# Designing a minibinder against Imm1, substitution by substitution

The target is Imm1, an immunity protein from Actinomycetes; the chain shown may be just one domain of it.

Target sequence: MASLMAWYKRGEEPTPITSAADLDALLERMAADFAAQGGPVPPMVELARPDPWAEGWVAVRLGIAQDRGFIAHADATGSYITTNGGDPDGEPVLYDHQAHAREWPSDSELPLADVIRAAHDLVATDGKRSTIVNWRTWGL

The binder is a helical protein of 90 residues.

Starting sequence: QEMSRSDQDYLLDLYRELRENPDKIKPSSLQQASLNLAEYRPYIRSDRIIEALKEFSRDLSADKKEVAEVLIEAMEEIMEEFGLDIDEDQ

Predicted starting complex, target first:
């Protein structure tokens, strides 16, 4: 089965994510890095197939803060983001994408436990959106 | 659709990196740039560019300078669609 790769920090070699253990290790590293930096902007990571232009492509953005997070997911059918059902036009939330504080919709954040479970579903299904959280279309 | 300021800043920074340091780019940085452009693929109008990116994805031995040049061309089409200023005086 095609594997997902994680692109976390700019200039860093991508890391294969083929199992729950791989994902757990990645999330643990992100949490440790965030704790060590002392800054206000939590980290995010991209998950994608090694070849983002091939058929069957998927692109995932996964943000992990202390008690919350979000997932954005794109494939040939469209672009989607997690939603808590709140106001999508509120104050955007910021996640650190490779040294850039990028904006995400105000309604995108879910309890961290739900985000982590949804991310595990995504890895287990080789890139599909989890059905345990709500998604809406968004983006470009 | 409009691109947020933070997305614009991210895309322009990536473009400058590819343009200014083409001979120093690591293969993994080219993969990362390609990944970051994939979300903008509806805004790449040239079939030639899309097909070249697909061909490079199948050929791991592709010349990194050629890959970088195609990525730069793709970024220029994306920036044009969003009206971003590519050639700032720097």
């Amino acid at each position: 089965m095609a594997s997902l790769m994680a692109w976390y920090k700019r200039g860093e070699e991508p890391t294969p994510i083929t199992s729950a253990a791989d994902l757990d290790a990645l999330l643990e590293r992100m949490a440790a890095d965030f704790a060590a930096q002392g800054g206000p902007v939590p980290p995010m990571v991209e998950l994608a197939r090694p070849d983002p232009w091939a058929e069957g492509w998927v692109a995932v953005r996964l943000g992990i803060a202390q008690d919350r997070g979000f997932i954005a997911h794109a494939d040939a059918t469209g672009s989607y983001i997690t939603t808590n059902g709140g106001d999508p036009d509120g104050e955007p939330v910021l996640y650190d994408h490779q040294a850039h504080a990028r904006e995400w919709p105000s309604d995108s954040e879910l309890p961290l436990a739900d985000v982590i479970r949804a991310a595990h579903d995504l890895v287990a299904t080789d890139g599909k959106r989890s059905t345990i959280v709500n998604w809406r279309t968004w983006g470009l | 659709q409009e691109m947020s300021r933070s997305d614009q800043d991210y895309l322009l920074d990536l473009y400058r990196e590819l343009r200014e340091n083409p001979d120093k780019i690591k293969p993994s940085s080219l993969q990362q740039a390609s990944l970051n452009l994939a979300e903008y693929r509806p805004y790449i109008r040239s079939d030639r560019i899309i097909e070249a990116l697909k061909e490079f994805s199948r050929d791991l031995s592709a010349d990194k300078k050629e890959v970088a040049e195609v990525l730069i061309e793709a970024m220029e089409e994306i920036m044009e669609e969003f009206g971003l200023d590519i050639d700032e005086d720097q």

The target's site combines strand residues, including Trp7, Glu46, His100 and Arg102, with loop residues such as Arg10, Pro52, Trp53 and Leu140. Every structure and outcome here is a model's prediction, untested by experiment. Each variant is compared with the parent, the best design so far. Substitutions are always in the binder.

## 1. Asp13→Ala + Phe82→Tyr

Asp13, in helix 1, forms a salt bridge with target Arg10 and touches target His100. Phe82, in helix 4, rests on target Leu140. Does this pair raise affinity?

Result: No, predicted affinity falls sharply, and no reliable binding pose emerges. The lost charge or the added hydroxyl could be responsible; their effects cannot be separated.

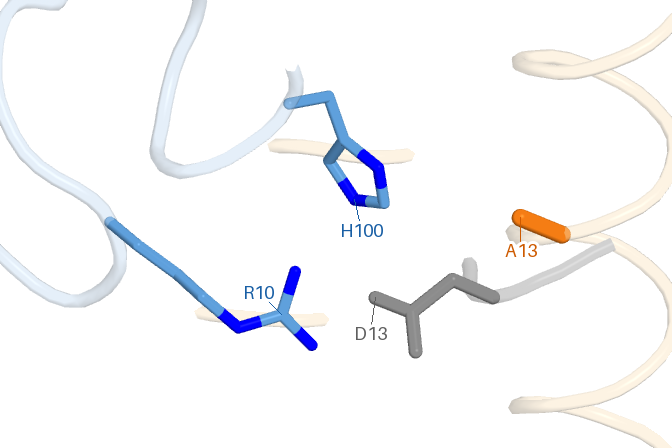
Asp13→Ala beside target Arg10 and His100, with the old side chain gray, the new one orange and target residues blue. Dashes in these pictures mark polar contacts in a single prediction; the text goes by what most predictions agree on, which may be fewer bonds.

## 2. Leu37→Lys

Leu37, in helix 2, only grazes target Trp53. Is binding better with lysine, or not?

Result: Not. It is predicted to be far worse, with no dependable pose. So faint a contact hardly explains this; perhaps the leucine supports the binder's own fold.

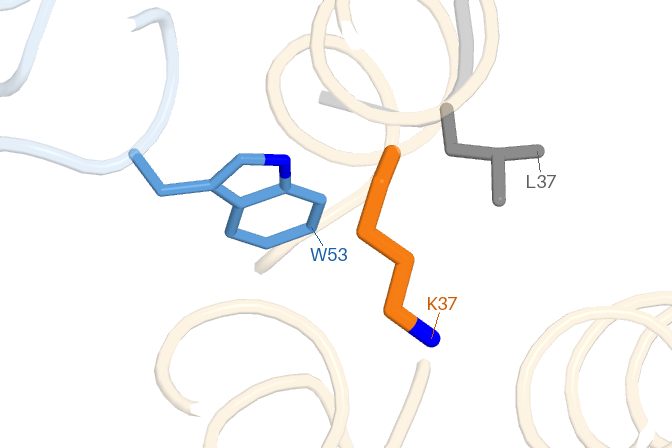
Leu37→Lys, overlaid on the parent's pose, near target Trp53.

## 3. Leu14→Ile

Leu14, in helix 1, has no lasting contact with the target. Should we expect isoleucine to boost binding?

Result: No, expect little change. Ile14 also stays off the target, so a similar hydrophobic residue seems tolerated. Binder Gln32 gains hydrogen bonds to target Trp7 and Glu46, but the parent stays.

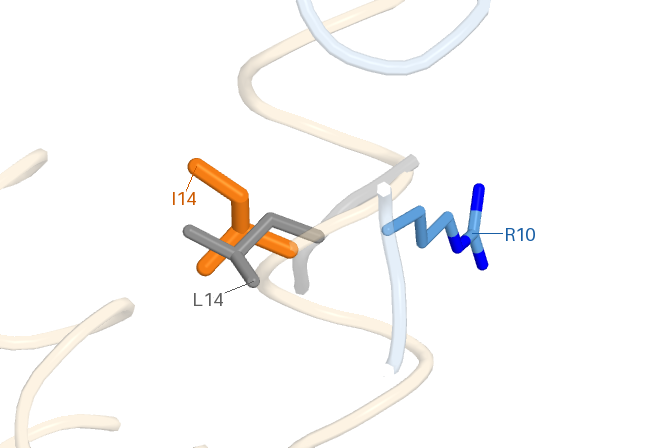
Leu14→Ile, with target Arg10.

## 4. Gln32→Tyr

Gln32, in helix 2, lies against target Trp7 and Gln98 and hydrogen-bonds to the latter. Does the tyrosine variant hold on more tightly?

Result: Seemingly not; its modelled grip loosens. Tyr32 keeps those contacts and adds a hydrogen bond to target His97, so the contacts do not explain the decline. The ring may be too bulky here.

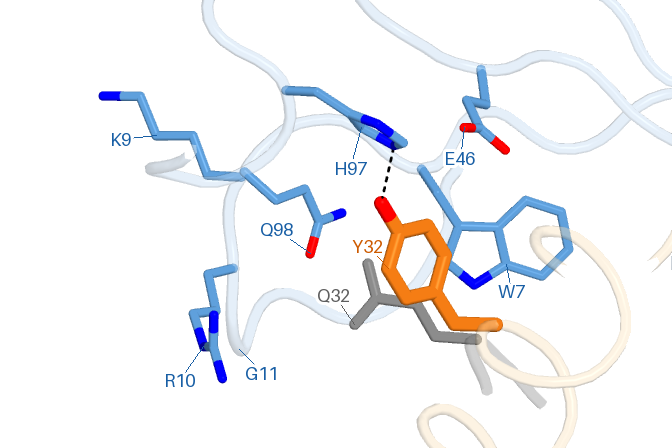
Gln32→Tyr among target residues including Trp7, His97 and Gln98.

## 5. Gln1→Ile + Ser34→Tyr

Gln1, at the binder's tip, touches target Leu140 and hydrogen-bonds to its backbone. Ser34, in helix 2, hydrogen-bonds to target Trp53. Would these substitutions hurt binding?

Result: Yes, they are predicted to hurt badly, leaving no trustworthy pose. Isoleucine has no polar side chain and tyrosine may crowd the tryptophan, but neither can be singled out.

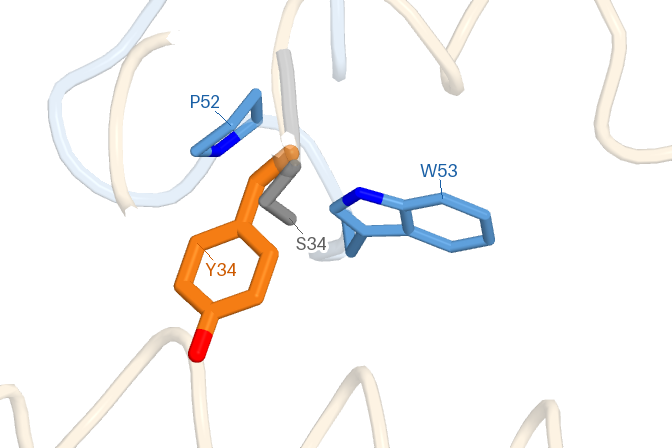
Ser34→Tyr beside target Pro52 and Trp53.

## 6. Asn36→Gln

Asn36, in helix 2, scarcely reaches target Glu46, His97 and Gln98. Should we worry that glutamine might wreck binding?

Result: No, it is predicted to enhance it. Gln36 hydrogen-bonds to target Glu46, probably because an extra methylene brings its amide within range. Although binder Glu39 loses its salt bridge to target Arg102, this variant becomes the parent.

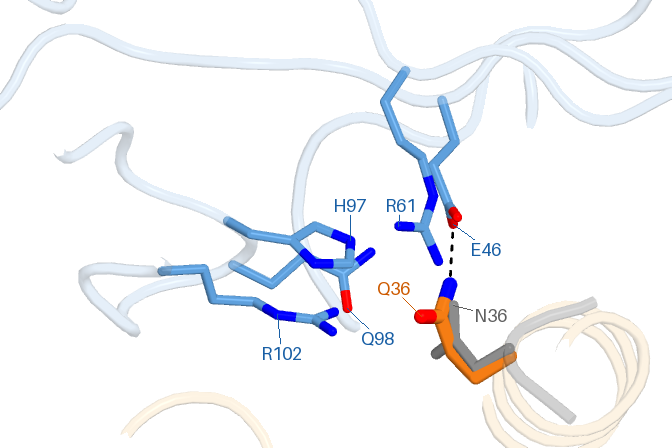
Asn36→Gln among target residues including Glu46, His97 and Gln98.

## 7. Lys54→Tyr

Lys54, in helix 3, leans on target Trp53. Is tyrosine a gain-of-affinity substitution?

Result: No, it reduces predicted affinity. Tyr54 hardly meets the tryptophan, and binder Ala38 loses contact with it too. Lysine's flexible chain probably fits against the indole better than a rigid ring does.

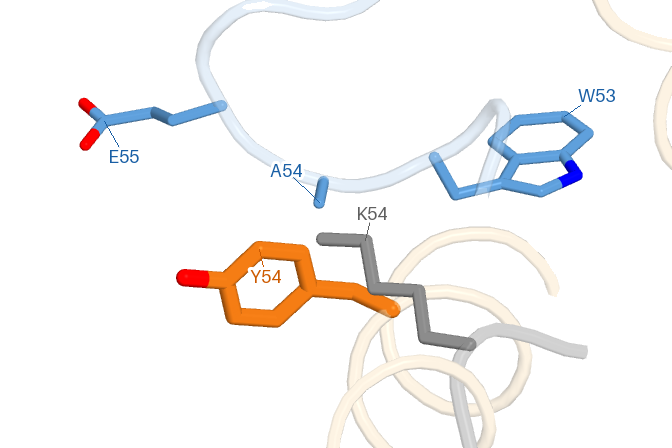
Lys54→Tyr near target Trp53, Ala54 and Glu55.

## 8. Gln31→Arg + Ser34→Asn

In helix 2, Gln31 rests on target Trp7, and Ser34 hydrogen-bonds to target Trp53. Is binding better after both change, or not?

Result: Better, the model says, and both are carried forward. Arg31 still covers target Trp7 and adds a salt bridge to target Glu13, while Asn34 retains a hydrogen bond to target Trp53. The new charge pair plausibly helps, though neither substitution is tested alone.

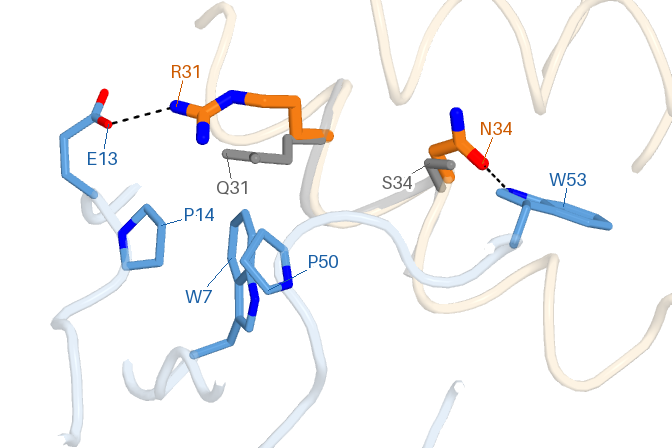
Gln31→Arg + Ser34→Asn with target residues including Trp7, Glu13 and Trp53.

## 9. Asp7→Val

Asp7, in helix 1, forms a salt bridge with target Arg102. Should we expect a boost from valine?

Result: No, expect a decline. Val7 touches the arginine but cannot balance its charge, which is the likely cost. Binder Tyr10 also slips off that arginine.

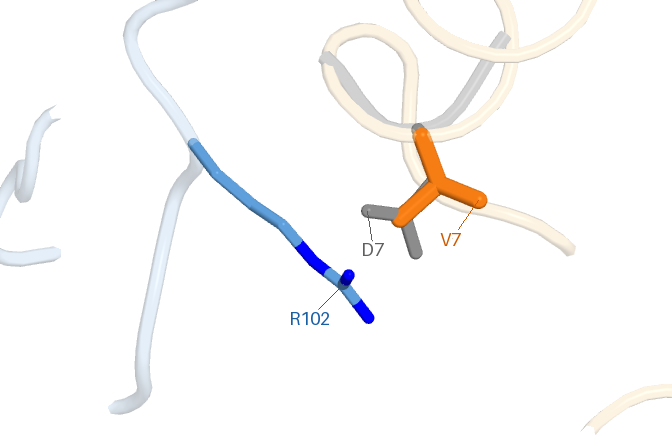
Asp7→Val beside target Arg102.

## 10. Ile86→Pro

Ile86, in the binder's tail, makes no consistent target contact. Does the proline variant grip more tightly?

Result: Seemingly not; its predicted grip stays similar, and the parent is kept. Pro86 is also clear of the target, and a loop can probably absorb its backbone constraint.

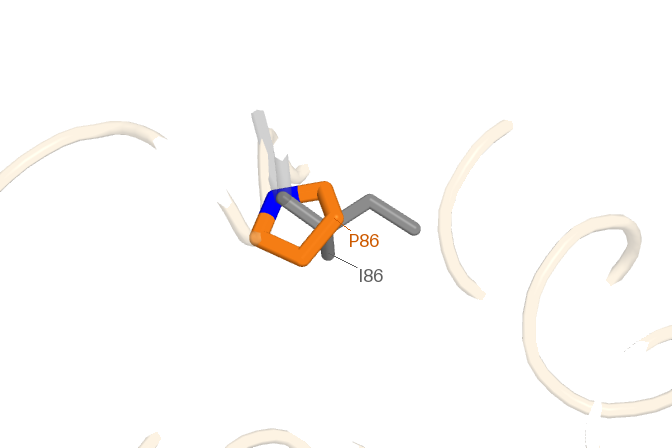
Ile86→Pro, with no target residue close enough to draw.

## 11. Asp13→Glu

Asp13 pairs with target Arg10, and in this parent both touches and hydrogen-bonds to target His100. Would glutamate hurt?

Result: Yes, it is predicted to hurt. Glu13 keeps the charge yet only brushes those partners. The longer chain apparently misplaces the carboxylate.

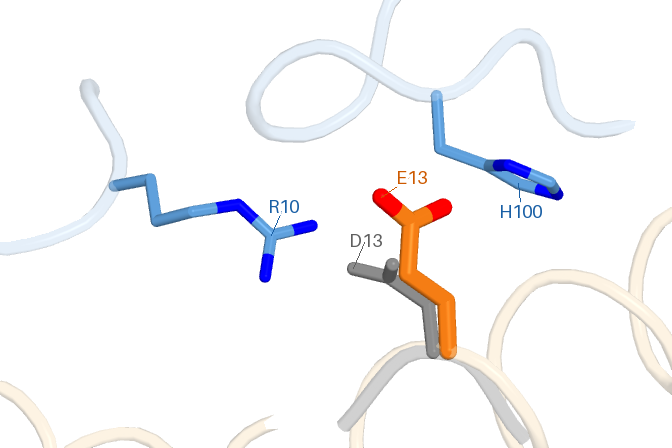
Asp13→Glu beside target Arg10 and His100.

## 12. Asp7→Trp

Asp7 still has its salt bridge to target Arg102. Should we worry about putting tryptophan there?

Result: Yes, binding is predicted to worsen greatly. The new ring lies against target His97 and Arg102, but the salt bridge goes, and binder Ser6 and Tyr10 lose packing contacts. As with valine, the missing charge probably matters, and bulk may compound it.

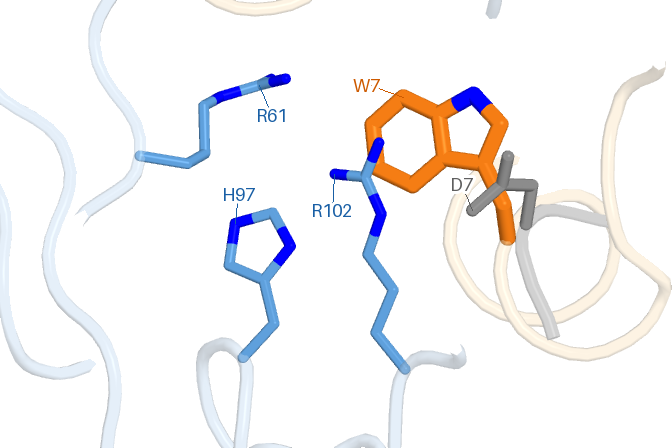
Asp7→Trp near target Arg61, His97 and Arg102.

## 13. Leu35→Ala

Leu35, in helix 2, nestles among target Trp7, Glu46, Ala48 and Pro52. Does alanine raise affinity?

Result: No, computed affinity drops. Ala35 reaches only the proline, probably leaving a largely hydrophobic hollow unfilled.

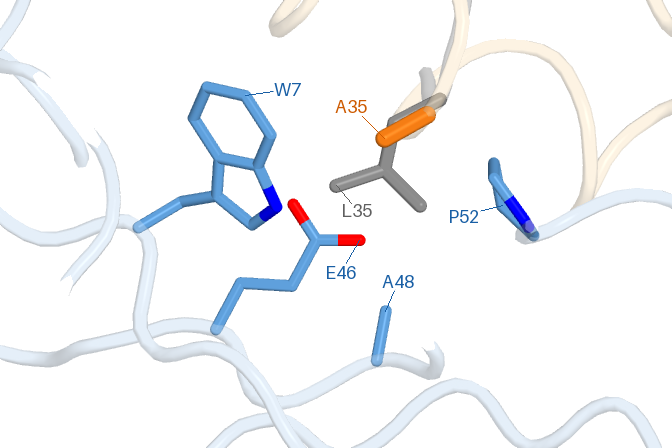
Leu35→Ala among target Trp7, Glu46, Ala48 and Pro52.

## 14. Ala38→Gly

Ala38, in helix 2, sits against target Trp53. Is binding better with glycine, or not?

Result: Not. The prediction is much worse, despite new contacts elsewhere. Gly38 hardly touches the tryptophan. Removing the methyl group likely costs close packing, and glycine may also destabilize the helix.

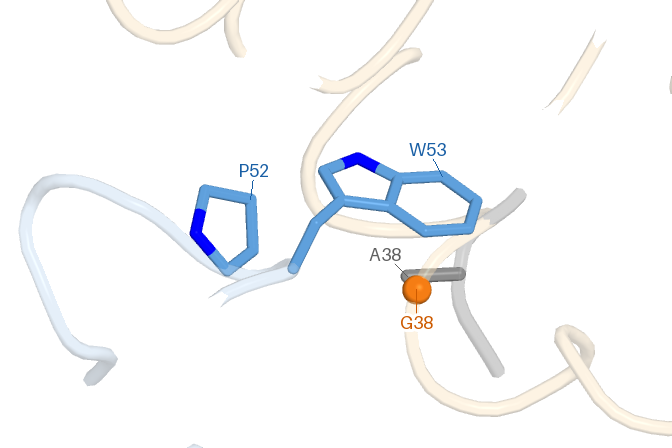
Ala38→Gly beside target Pro52 and Trp53.

## 15. Tyr10→Trp + Ala38→Leu

Tyr10, in helix 1, lies across target His97, His100 and Arg102 and hydrogen-bonds to target Gln98. Ala38 meets target Trp53. Should we expect larger residues to boost binding?

Result: No, expect a decline. Trp10 keeps the packing but loses the hydrogen bond, while Leu38 spreads across target Pro52, Trp53 and Trp57. The lost bond or crowding at either position could be the cause.

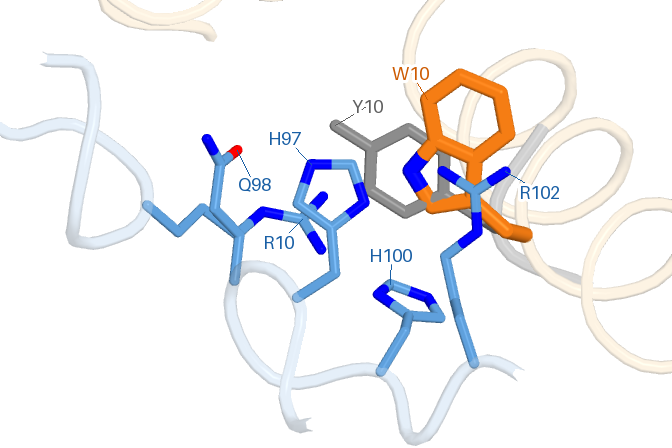
Tyr10→Trp among target residues including His97, Gln98, His100 and Arg102.

## 16. Gln32→Asn

Gln32 contacts target Trp7 and Gln98, hydrogen-bonding to the latter. Does the asparagine variant hold on more tightly?

Result: Seemingly yes, in the model, and it becomes the parent. Asn32 keeps the tryptophan contact and the hydrogen bond but no longer packs against target Gln98. No added contact explains the gain; together with the tyrosine result, it suggests that a compact side chain fits best.

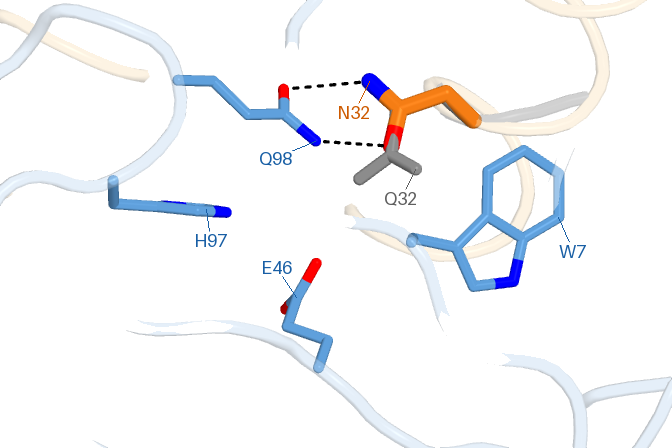
Gln32→Asn near target Trp7, Glu46, His97 and Gln98.

## 17. Glu17→Asp

Glu17, in helix 1, initially formed a salt bridge with target Arg10 but now only grazes it. Would aspartate hurt?

Result: No, the prediction shows no real effect, and the parent stays. Asp17 is similarly marginal, so length seems to matter little here.

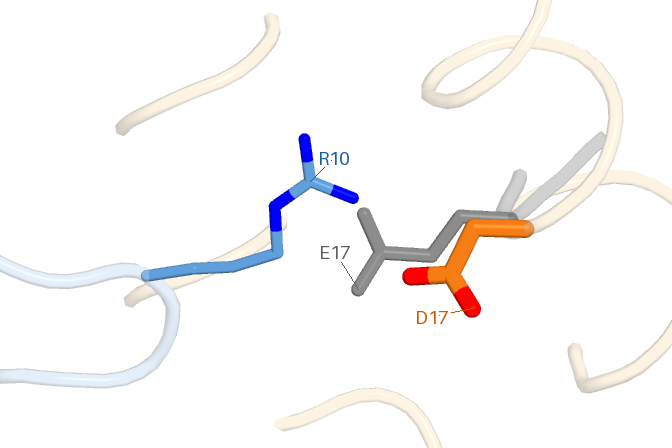
Glu17→Asp near target Arg10.

## 18. Leu53→Glu

The binder's Leu53, in helix 3, presses against the target's Trp53. Should we worry about glutamate?

Result: Yes, binding is predicted to worsen drastically, and no convincing pose is found. A charge probably suits neither this hydrophobic contact nor the binder's own packing.

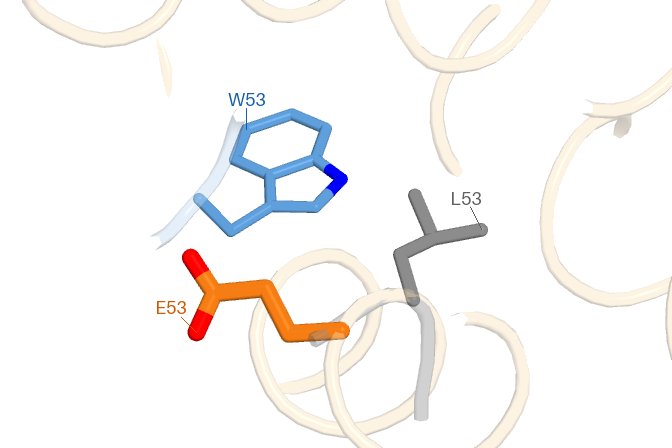
Leu53→Glu beside target Trp53.

## What this target wants from a binder

The best design is variant 16, which carries Gln31→Arg + Gln32→Asn + Ser34→Asn + Asn36→Gln. It is predicted to bind far better than the start, with a confidently modelled interface.

Final sequence: QEMSRSDQDYLLDLYRELRENPDKIKPSSLRNANLQLAEYRPYIRSDRIIEALKEFSRDLSADKKEVAEVLIEAMEEIMEEFGLDIDEDQ

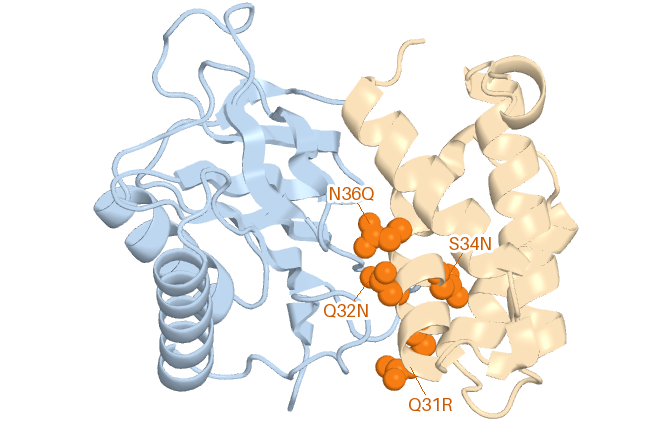
The final complex, with the target pale blue, the binder pale orange and side chains that differ from the start as orange spheres.

On helix 1, the predictions favor aspartates at binder positions 7 and 13, facing target Arg102 and Arg10. Between them, binder Tyr10 supplies both ring packing and a hydrogen bond.

On helix 2, they favor amides of the right length: Asn32 for target Gln98, and Gln36 for target Glu46. Binder Arg31 and Asn34, facing target Glu13 and Trp53, are supported only as a pair. Binder Leu35 provides hydrophobic bulk against target Trp7 and Pro52.

Target Trp53 is surrounded by binder Ala38, Leu53 and Lys54, each favored over the replacements tried, and by the untested Arg41 and Ile50. Here the predictions favor close contact with nonpolar side-chain atoms.

They disfavor charges at binder positions 37 and 53, glycine at 38, alanine at 35, glutamate at 13, valine at 7, and aromatic rings at 7, 32 and 54. Throughout, well-placed charges and a snug fit appear to count for more than extra contacts.